Binder design against a SARP family transcriptional activator

A tryptophan, set in a helix among alanines and glutamates, is the most distinctive residue of this site. The target is a DNA-binding transcriptional activator of the SARP family from Actinomycetes, possibly just one domain of it, and the binder is a 63-residue miniprotein with three helices. Every structure and effect reported here comes from a computed prediction of the interface, not from a measurement.

Target sequence: MRYELLGPLRVSNSRRTHLLSAPKMETTLAALLVGAGRVTTKETLVMELWGDRPPRRAAAAIHVYISQLRKFLAAAGMDPARSIVTKPAGYLLRLEGASYDVVEFQEAMREGRAHQAAGHPEAVLAATERALALVRGPVLESAVDGPVLTAFAAWVEEERLAALELSVEARTALGRHREVISLLGMLIAQHPLRESLYSQLMLVLYRSGRQAEALAVYRDAQRVLRAELGLEPCRSLRRLHHAILTSDRLLDLPTAS

Starting binder: MSDERTIKYIFALLLAYAPFGPPDRRSLFRFLSRLYYYFKRRGGSPKILEELRELLRILREEE

Backbone model:
């Protein structure tokens, strides 16, 4: 039995994928999976499903969705009473030995960070590739405005970016500069306030003999931070800029992780 | 979206974010940056946008 939430919600066993037929059931199961192992309160589910405009019988509607999810999980081969437990304040989803892509992603990232600390860039790349392969697309393809799933989608995107940044460091240590430059340019366009991406791109461009382009990247960071936040670049980015301007020999050394 | 509803939504997002592990300043900054652009694109209240900017400025401070 497998749950997947790093993209469109997917529930599968060894034989097939089991489909949910109703958006509200899908949202309910997804919210329970985000909080797996912890009680998801009825108030949380009401806010997730309807925001500040719940139906008169919101609690009864949730009870129906839970009943239907128990039947769905039973059809997929799970014990519904052990998988979704009613508690006084709400509902508790237990994985009950099912695999979960979120847990697998977290484990791969933990391994990747350990390999980085040990100075093993090829192992870092392998771990981050496993983590990134688990992300199948946007969380719940449909538009979701509820706070639980919006926060989860934001967390997934932060973890995906963390994996990409870790991969960039590994690829840079392995001398794969051209592919890193292209990826970082695309990531900056999507995340213009993320100063670490600019510093990574500046360093790679400088080490590739493209000093003028590295300086232009700094000016872009400066322009965006001033326009959006009224701030100058952080100290570490300013130090990198200065080191590039003065052709500091320390920038030519391999980075110790 | 009214200011009250927007404030409730932001508060619920912050509470929902906390269970994914200890947030460090950088992770929280990145999360709030995404939230800022989300509300800016949807025509969010100038008051809410300015509060988010102030939080981003506070969290951005580098050692």
């Amino acid at each position: 039995m497998r749950y997947e939430l790093l993209g469109p919600l997917r529930v599968s066993n060894s034989r097939r994928t089991h489909l949910l037929s109703a958006p509200k059931m899908e949202t309910t199961l997804a919210a329970l999976l985000v909080g797996a192992g912890r009680v998801t309160t009825k108030e949380t589910l009401v806010m997730e499903l309807w925001g500040d405009r719940p139906p008169r019988r919101a609690a009864a509607a949730i009870h129906v969705y839970i009943s239907q999810l128990r039947k769905f999980l039973a059809a997929a081969g799970m014990d519904p009473a052990r998988s979704i437990v009613t508690k006084p304040a709400g509902y508790l989803l237990r994985l009950e030995g099912a695999s979960y892509d979120v847990v697998e992603f977290q484990e791969a990232m933990r391994e990747g960070r350990a390999h980085q600390a040990a100075g093993h860039p090829e192992a870092v790349l392998a771990a981050t590739e496993r983590a990134l392969a688990l992300v199948r697309g946007p969380v719940l393809e449909s538009a979701v405005d509820g706070p639980v799933l919006t926060a989860f989608a934001a967390w997934v995107e932060e973890e995906r970016l963390a994996a990409l940044e870790l991969s960039v460091e590994a690829r840079t240590a392995l001398g794969r500069h051209r592919e890193v430059i292209s990826l970082l340019g695309m990531l900056i366009a999507q995340h213009p306030l993320r100063e670490s991406l600019y510093s990574q791109l500046m360093l790679v461009l400088y080490r590739s003999g493209r000093q003028a382009e590295a300086l232009a990247v700094y000016r872009d960071a400066q322009r965006v931070l001033r326009a959006e936040l009224g701030l100058e670049p952080c100290r570490s980015l300013r130090r990198l800029h200065h080191a590039i301007l003065t052709s500091d020999r320390l920038l030519d050394l391999p980075t110790a992780s | 979206m009214s200011d009250e509803r927007t404030i409730k939504y932001i508060f619920a997002l912050l509470l929902a974010y906390a269970p994914f592990g200890p947030p460090d300043r950088r992770s929280l900054f990145r999360f709030l940056s995404r939230l800022y652009y989300y509300f800016k694109r949807r025509g969010g209240s100038p008051k809410i946008l300015e509060e988010l900017r102030e939080l981003l400025r506070i969290l951005r401070e580098e050692e």

Each design is made from the best so far, called the parent sequence, and is compared with it. The first parent is the starting binder, which the model cannot place on the target with confidence.

Design 1. Y36L, in binder helix 2, comes with E62D and E63R at the end of the chain. None of the old residues has a reliable target partner. With the parent sequence as the baseline, these substitutions lower predicted affinity. The placement stays uncertain, so contacts cannot explain the decline, and the parent is kept.

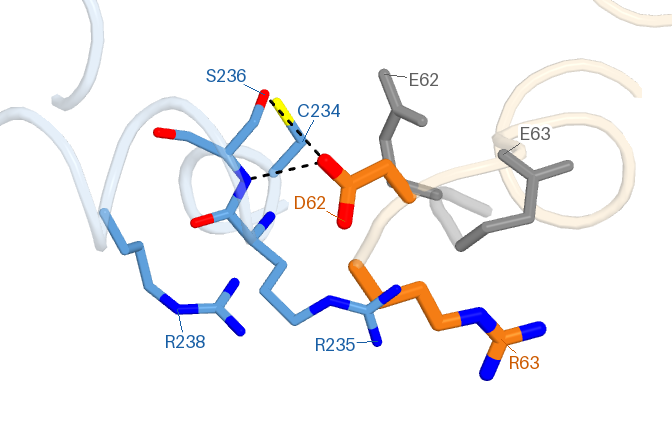
E62D and E63R with target C234, R235, S236 and R238; in close-ups, old side chains are gray, new ones orange and target residues blue. Only one of the repeated predictions is pictured each time, with dashes for its possible hydrogen bonds; the text counts only contacts that most of the models share.

Design 2. A12E puts an acid in binder helix 1, replacing an alanine with no dependable contact. The model expects binding to hold about level. E12 rests against target P147, but a proline offers its charge no partner, which may be why nothing is gained. The parent stays.

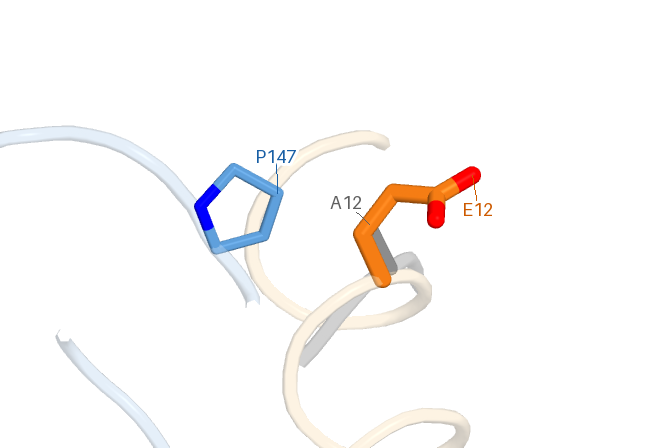
A12E with target P147.

Design 3. L13M and A16N alter helix 1 residues whose position on the target is unresolved. With both installed, the design is predicted to be a roughly equivalent binder. Neither the flexible methionine nor the polar asparagine settles into a trustworthy contact, and neither is carried forward.

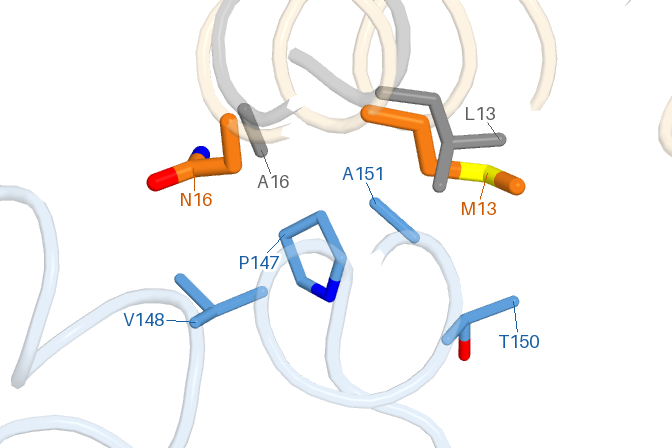
L13M and A16N with target P147, V148, T150 and A151.

Design 4. K40L and R42H replace basic residues of helix 2 that have no assignable partners in the parent. For predicted binding, the pair is detrimental and is discarded. Less positive charge could be a handicap at a site rich in acids, but the binder still has no definite position from which to check this.

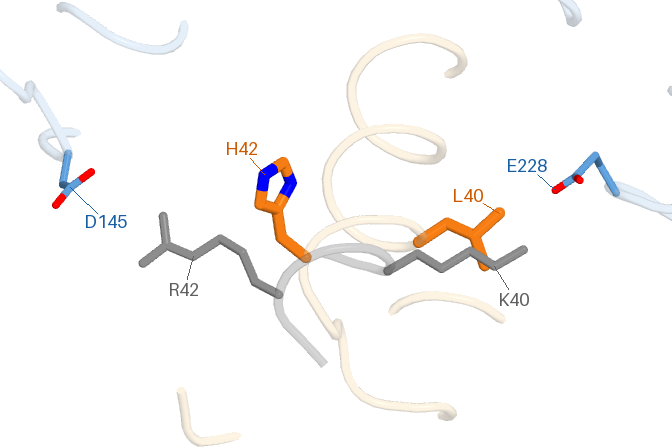
K40L and R42H with target D145 and E228.

Design 5. Y9S shrinks a helix 1 tyrosine, and E62L removes an acid from helix 3. Neither old residue has an established contact. The model classifies the mutant as about affinity-neutral. The complex remains too uncertain to interpret, and the parent is unchanged.

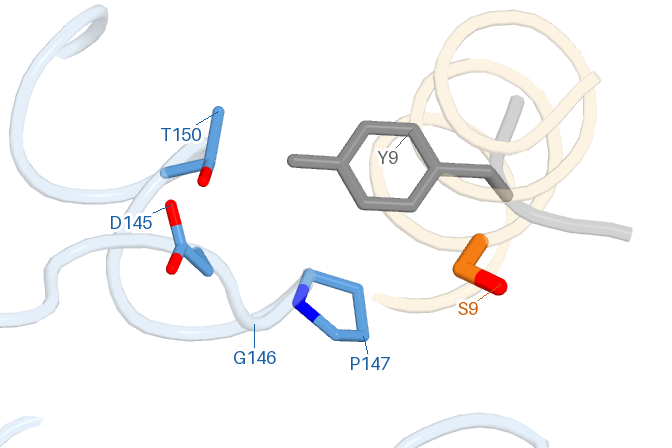
Y9S with target D145, G146, P147 and T150.

Design 6. F20L exchanges an aromatic ring at the end of helix 1, with no reliable contacts, for a smaller, branched side chain. It leaves the binder's predicted hold on the target tighter. L20 nestles against target V34, F152 and W155, giving this end of the helix a defined seat. Leucine probably fits this hydrophobic patch more easily than a rigid ring does. This design becomes the parent sequence.

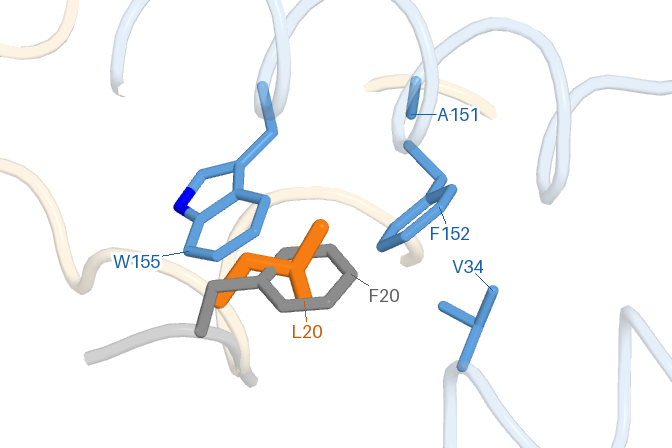
F20L with target V34, A151, F152 and W155.

Design 7. Y9E replaces a tyrosine that now lies against target P147 and hydrogen-bonds to T150 and the backbone of D145. Relative to the parent, predicted affinity stays near baseline. E9 makes no lasting contact, and binder A16 loses touch with target V148. The tyrosine's contacts therefore seem dispensable in this parent, which is retained.

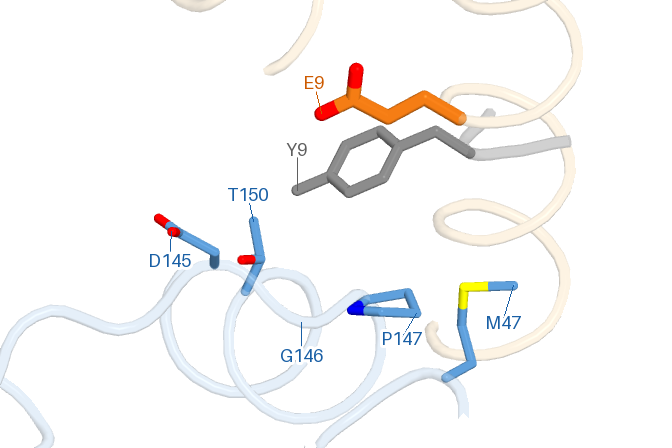
Y9E with target M47, D145, G146, P147 and T150.

Design 8. P19R replaces a helix 1 proline that leans on target R38, and G21T replaces a loop glycine with no persistent contact. The model expects binding to rise sharply. R19 hydrogen-bonds to R38 through its backbone, despite bringing like charges close, and T21 grazes W155. Binder A16 and F31 lose their packing on target V148 and A151. Removing proline frees a backbone NH and replacing glycine restricts the loop, so the gain may lie in the backbone, though the two effects cannot be separated. Both substitutions enter the parent sequence.

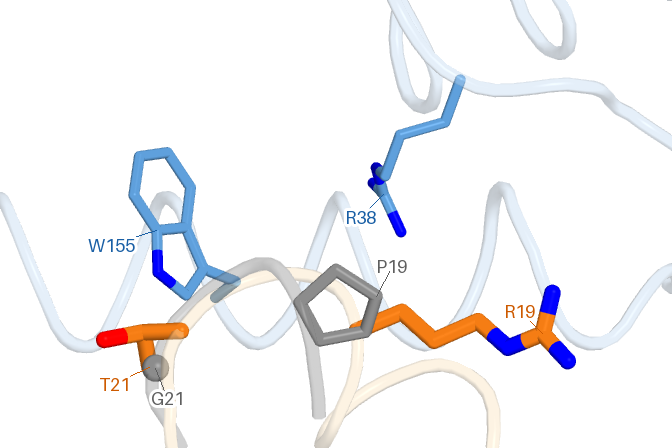
P19R and G21T with target R38 and W155.

Design 9. Y9V, Y17R and R60F come together. Y9 touches target D145, P147 and T150, and Y17, also in helix 1, lies on W155. R60, in helix 3, forms a salt bridge with E195, hydrogen-bonds to the E232 backbone and packs against L231 and C234. With these installed, the design is predicted to be a far inferior binder. V9 and R17 make no stable contact, and binder L20 leaves target A151. F60 packs against E195, L225, L231 and C234 but cannot reproduce arginine's polar bonds. Since Y9 was replaceable earlier, Y17 and R60 are the likelier sources of the loss. The parent is kept.

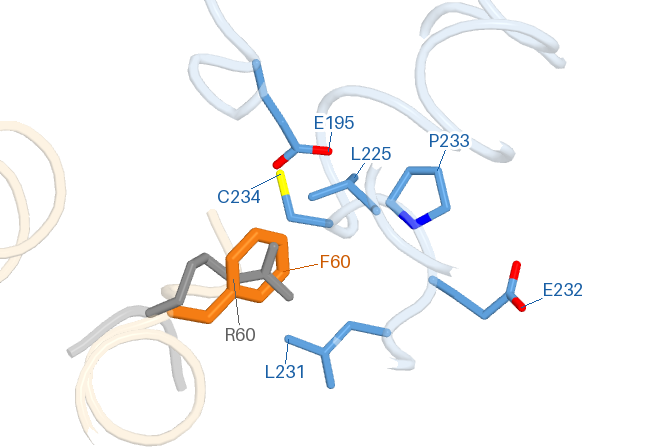
R60F with target E195, L225, L231, E232, P233 and C234.

Design 10. R34Q replaces a helix 2 arginine that packs against target A154 and E157 and forms a salt bridge with E158. For predicted binding, the substitution is beneficial. Q34 keeps that packing and hydrogen-bonds to E158 and the A154 backbone. Elsewhere, binder R19 gains a hydrogen bond to the backbone of target V39, and T21 settles onto W155. The shorter amide plausibly fits close to the target helix, outweighing the lost charge pair. This is the new parent sequence.

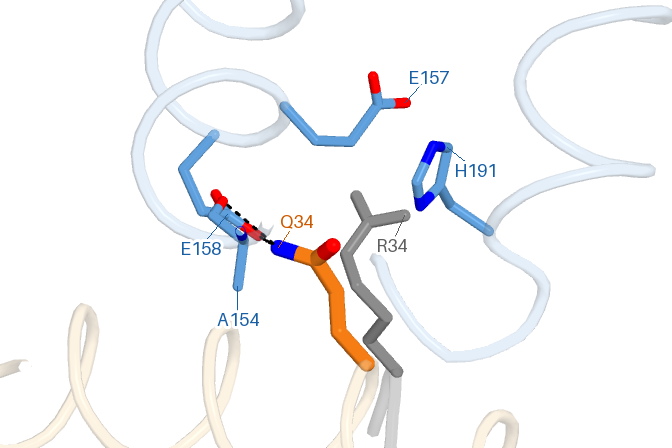
R34Q with target A154, E157, E158 and H191.

Design 11. F29V and R30Y alter neighbours in helix 2. F29 packs against target L193 and L229, while R30 lies along E158 and R194, close to the latter's positive charge. The mutant is classed as strongly affinity-reducing in the prediction. V29 loses steady contact, while Y30 meets L161, L193 and R194 and hydrogen-bonds to H191. Binder Q34 comes away from A154, and R19 loses its bond to V39. Valine may be too short to reach the leucines, or tyrosine may displace the helix. Neither is kept.

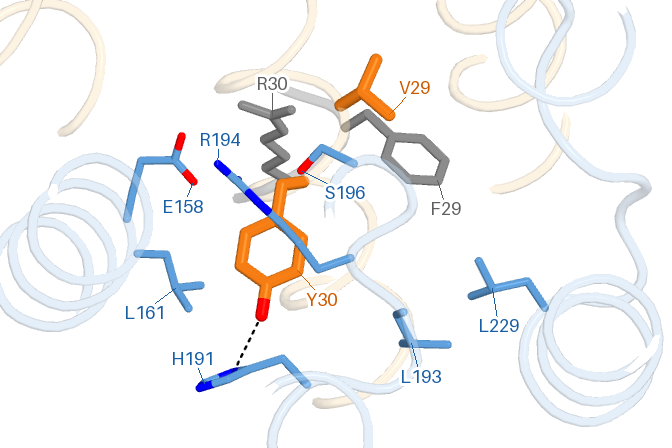
F29V and R30Y with target E158, L161, H191, L193, R194, S196 and L229.

Design 12. A12E is combined with S33I and Y37N in helix 2. A12 sits against target P147, S33 only brushes L193, and Y37 covers P192, L193 and E228. Together, the substitutions leave the predicted hold tighter than the parent's. E12 stays on P147, I33 packs against L193, and N37 just skims it. Binder F29 moves from L193 to L231, Q34 adds packing on E158, and L35 reaches A154, while Y9 loses its packing on D145 and its bond to T150. A12E alone was neutral in the starting binder, so better hydrophobic seating of helix 2 is a plausible cause, although neither helix 2 substitution is tested alone. All three pass into the parent sequence.

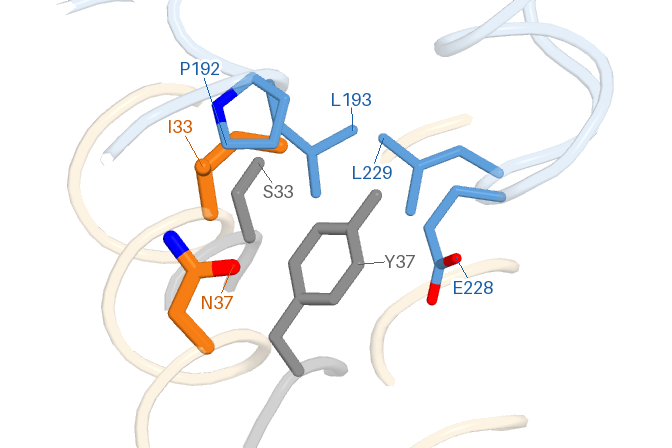
S33I and Y37N with target P192, L193, E228 and L229.

Design 13. Y9H accompanies L56V and R60I in helix 3. Y9 contacts target P147 and the D145 backbone, L56 packs against L229, and R60 engages E195, C234 and the E232 backbone. Against the parent, the set greatly lowers predicted affinity. H9 and V56 make only glancing contact, with D145 and L231 respectively, and I60 simply rests on L231. Binder R57 gains a bond to the L229 backbone, but F29 leaves L231 and Y38 loses contacts with E141 and D145. As in design 9, a hydrophobic residue at 60 gives up the salt bridge, a likely but unisolated contributor. The parent stands.

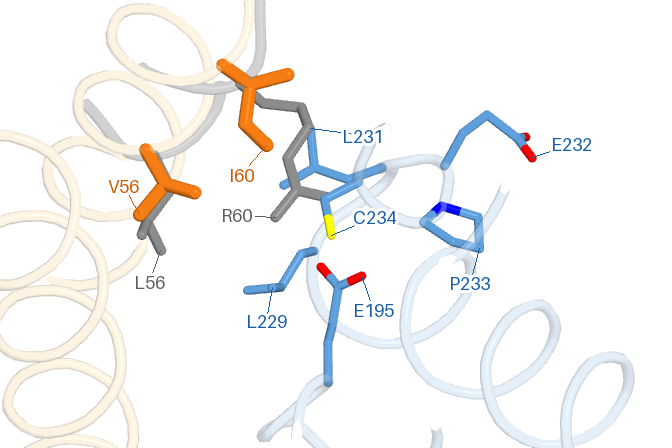
L56V and R60I with target E195, L229, L231, E232, P233 and C234.

Design 14. L13Q makes polar a helix 1 leucine that packs against target P147, T150 and A151. The model expects binding to fall steeply. Q13 still meets P147 and A151 and hydrogen-bonds to T150. Binder R5, K8 and Y9 pick up contacts with target D52, M47 and G146, but Y38 comes off E141 and D145. An amide probably suits this largely nonpolar patch poorly, whereas methionine, also hydrophobic, was tolerated in the uncertain complex of design 3. L13 stays.

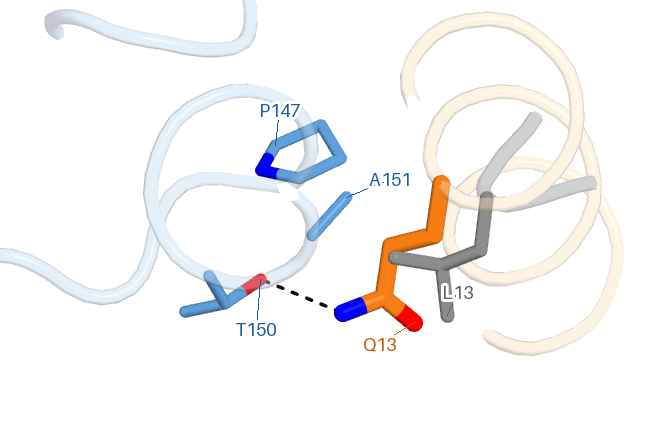
L13Q with target P147, T150 and A151.

Design 15. R30Y, K40N and R42N remove basic side chains from helix 2. R30 lies along target E158 and R194, and K40 forms a salt bridge with E228. R42 forms salt bridges with E141 and D145 and hydrogen-bonds to the S142 backbone. With these installed, the design is expected to be a much weaker binder. Y30 packs on R194 and bonds to the S196 backbone, N40 scarcely reaches E228, and N42 has no stable partner. Binder Y38 again loses E141 and D145, though K8 gains M47 and Y9 regains T150. The lost salt bridges are a likely cause, consistent with design 4, but R30Y also appears in design 11 and may share responsibility. None is carried forward.

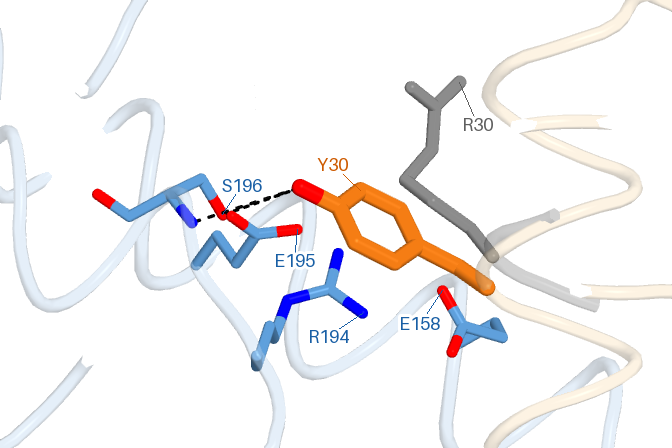
R30Y with target E158, R194, E195 and S196.

Design 16. S45H enlarges a serine in the loop after helix 2 that has no regular target contact. For predicted binding, it is essentially neutral. H45 lightly touches target D145, while binder E12 gains packing on M47 and R42 loses packing on E141. The position seems peripheral, and the parent is retained.

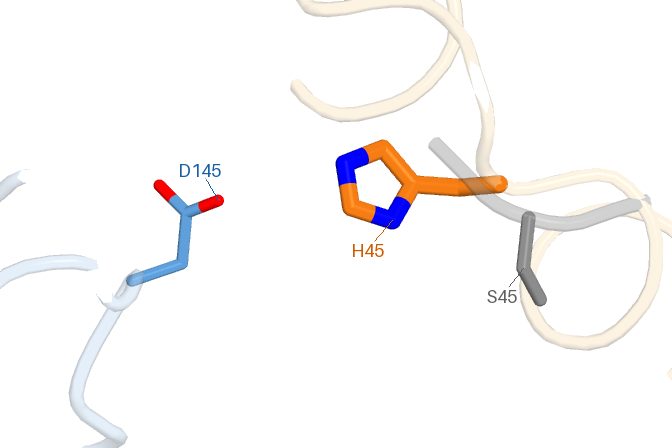
S45H with target D145.

The best overall is design 12, which carries A12E, P19R, F20L, G21T, S33I, R34Q and Y37N. It is predicted to bind far better than the starting binder, with a confidently modelled interface.

Final binder: MSDERTIKYIFELLLAYARLTPPDRRSLFRFLIQLYNYFKRRGGSPKILEELRELLRILREEE

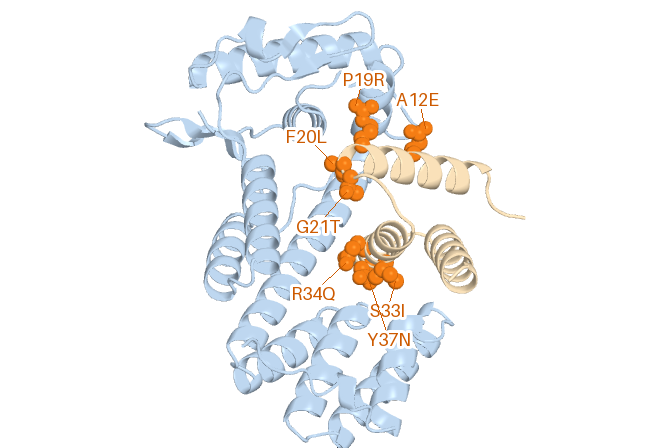
The whole final complex, with the target pale blue, the binder pale orange and side chains that differ from the start as orange spheres.

The predictions favor hydrophobic cover along the target helix from P147 to W155. Binder L13 lies on P147, T150 and A151, and L20 on A151, F152 and W155, with Y17 and T21 also against the tryptophan. Single substitutions support leucine over glutamine at 13 and over phenylalanine at 20. They also favor glutamine over arginine at 34, beside target A154, E157 and E158. Arginine at 19 with threonine at 21 is strongly preferred, as a pair, to proline and glycine.

On evidence from combined substitutions, the predictions also favor sizeable hydrophobic residues at binder 29, 33 and 56, against target L231, L193 and L229, and long basic side chains facing the acids: K40 for E228, R42 for E141 and D145, and R60 for E195. Binder Y36 and Y38 add packing and hydrogen bonds to E228 and D145, though neither is tested alone. Positions 9, 12 and 45 appear more tolerant. The modelled results argue against a polar residue at 13 and, less directly, against tyrosine at 30, arginine at 17, shorter side chains at 29 and 56, and giving up the salt bridges at 40, 42 and 60.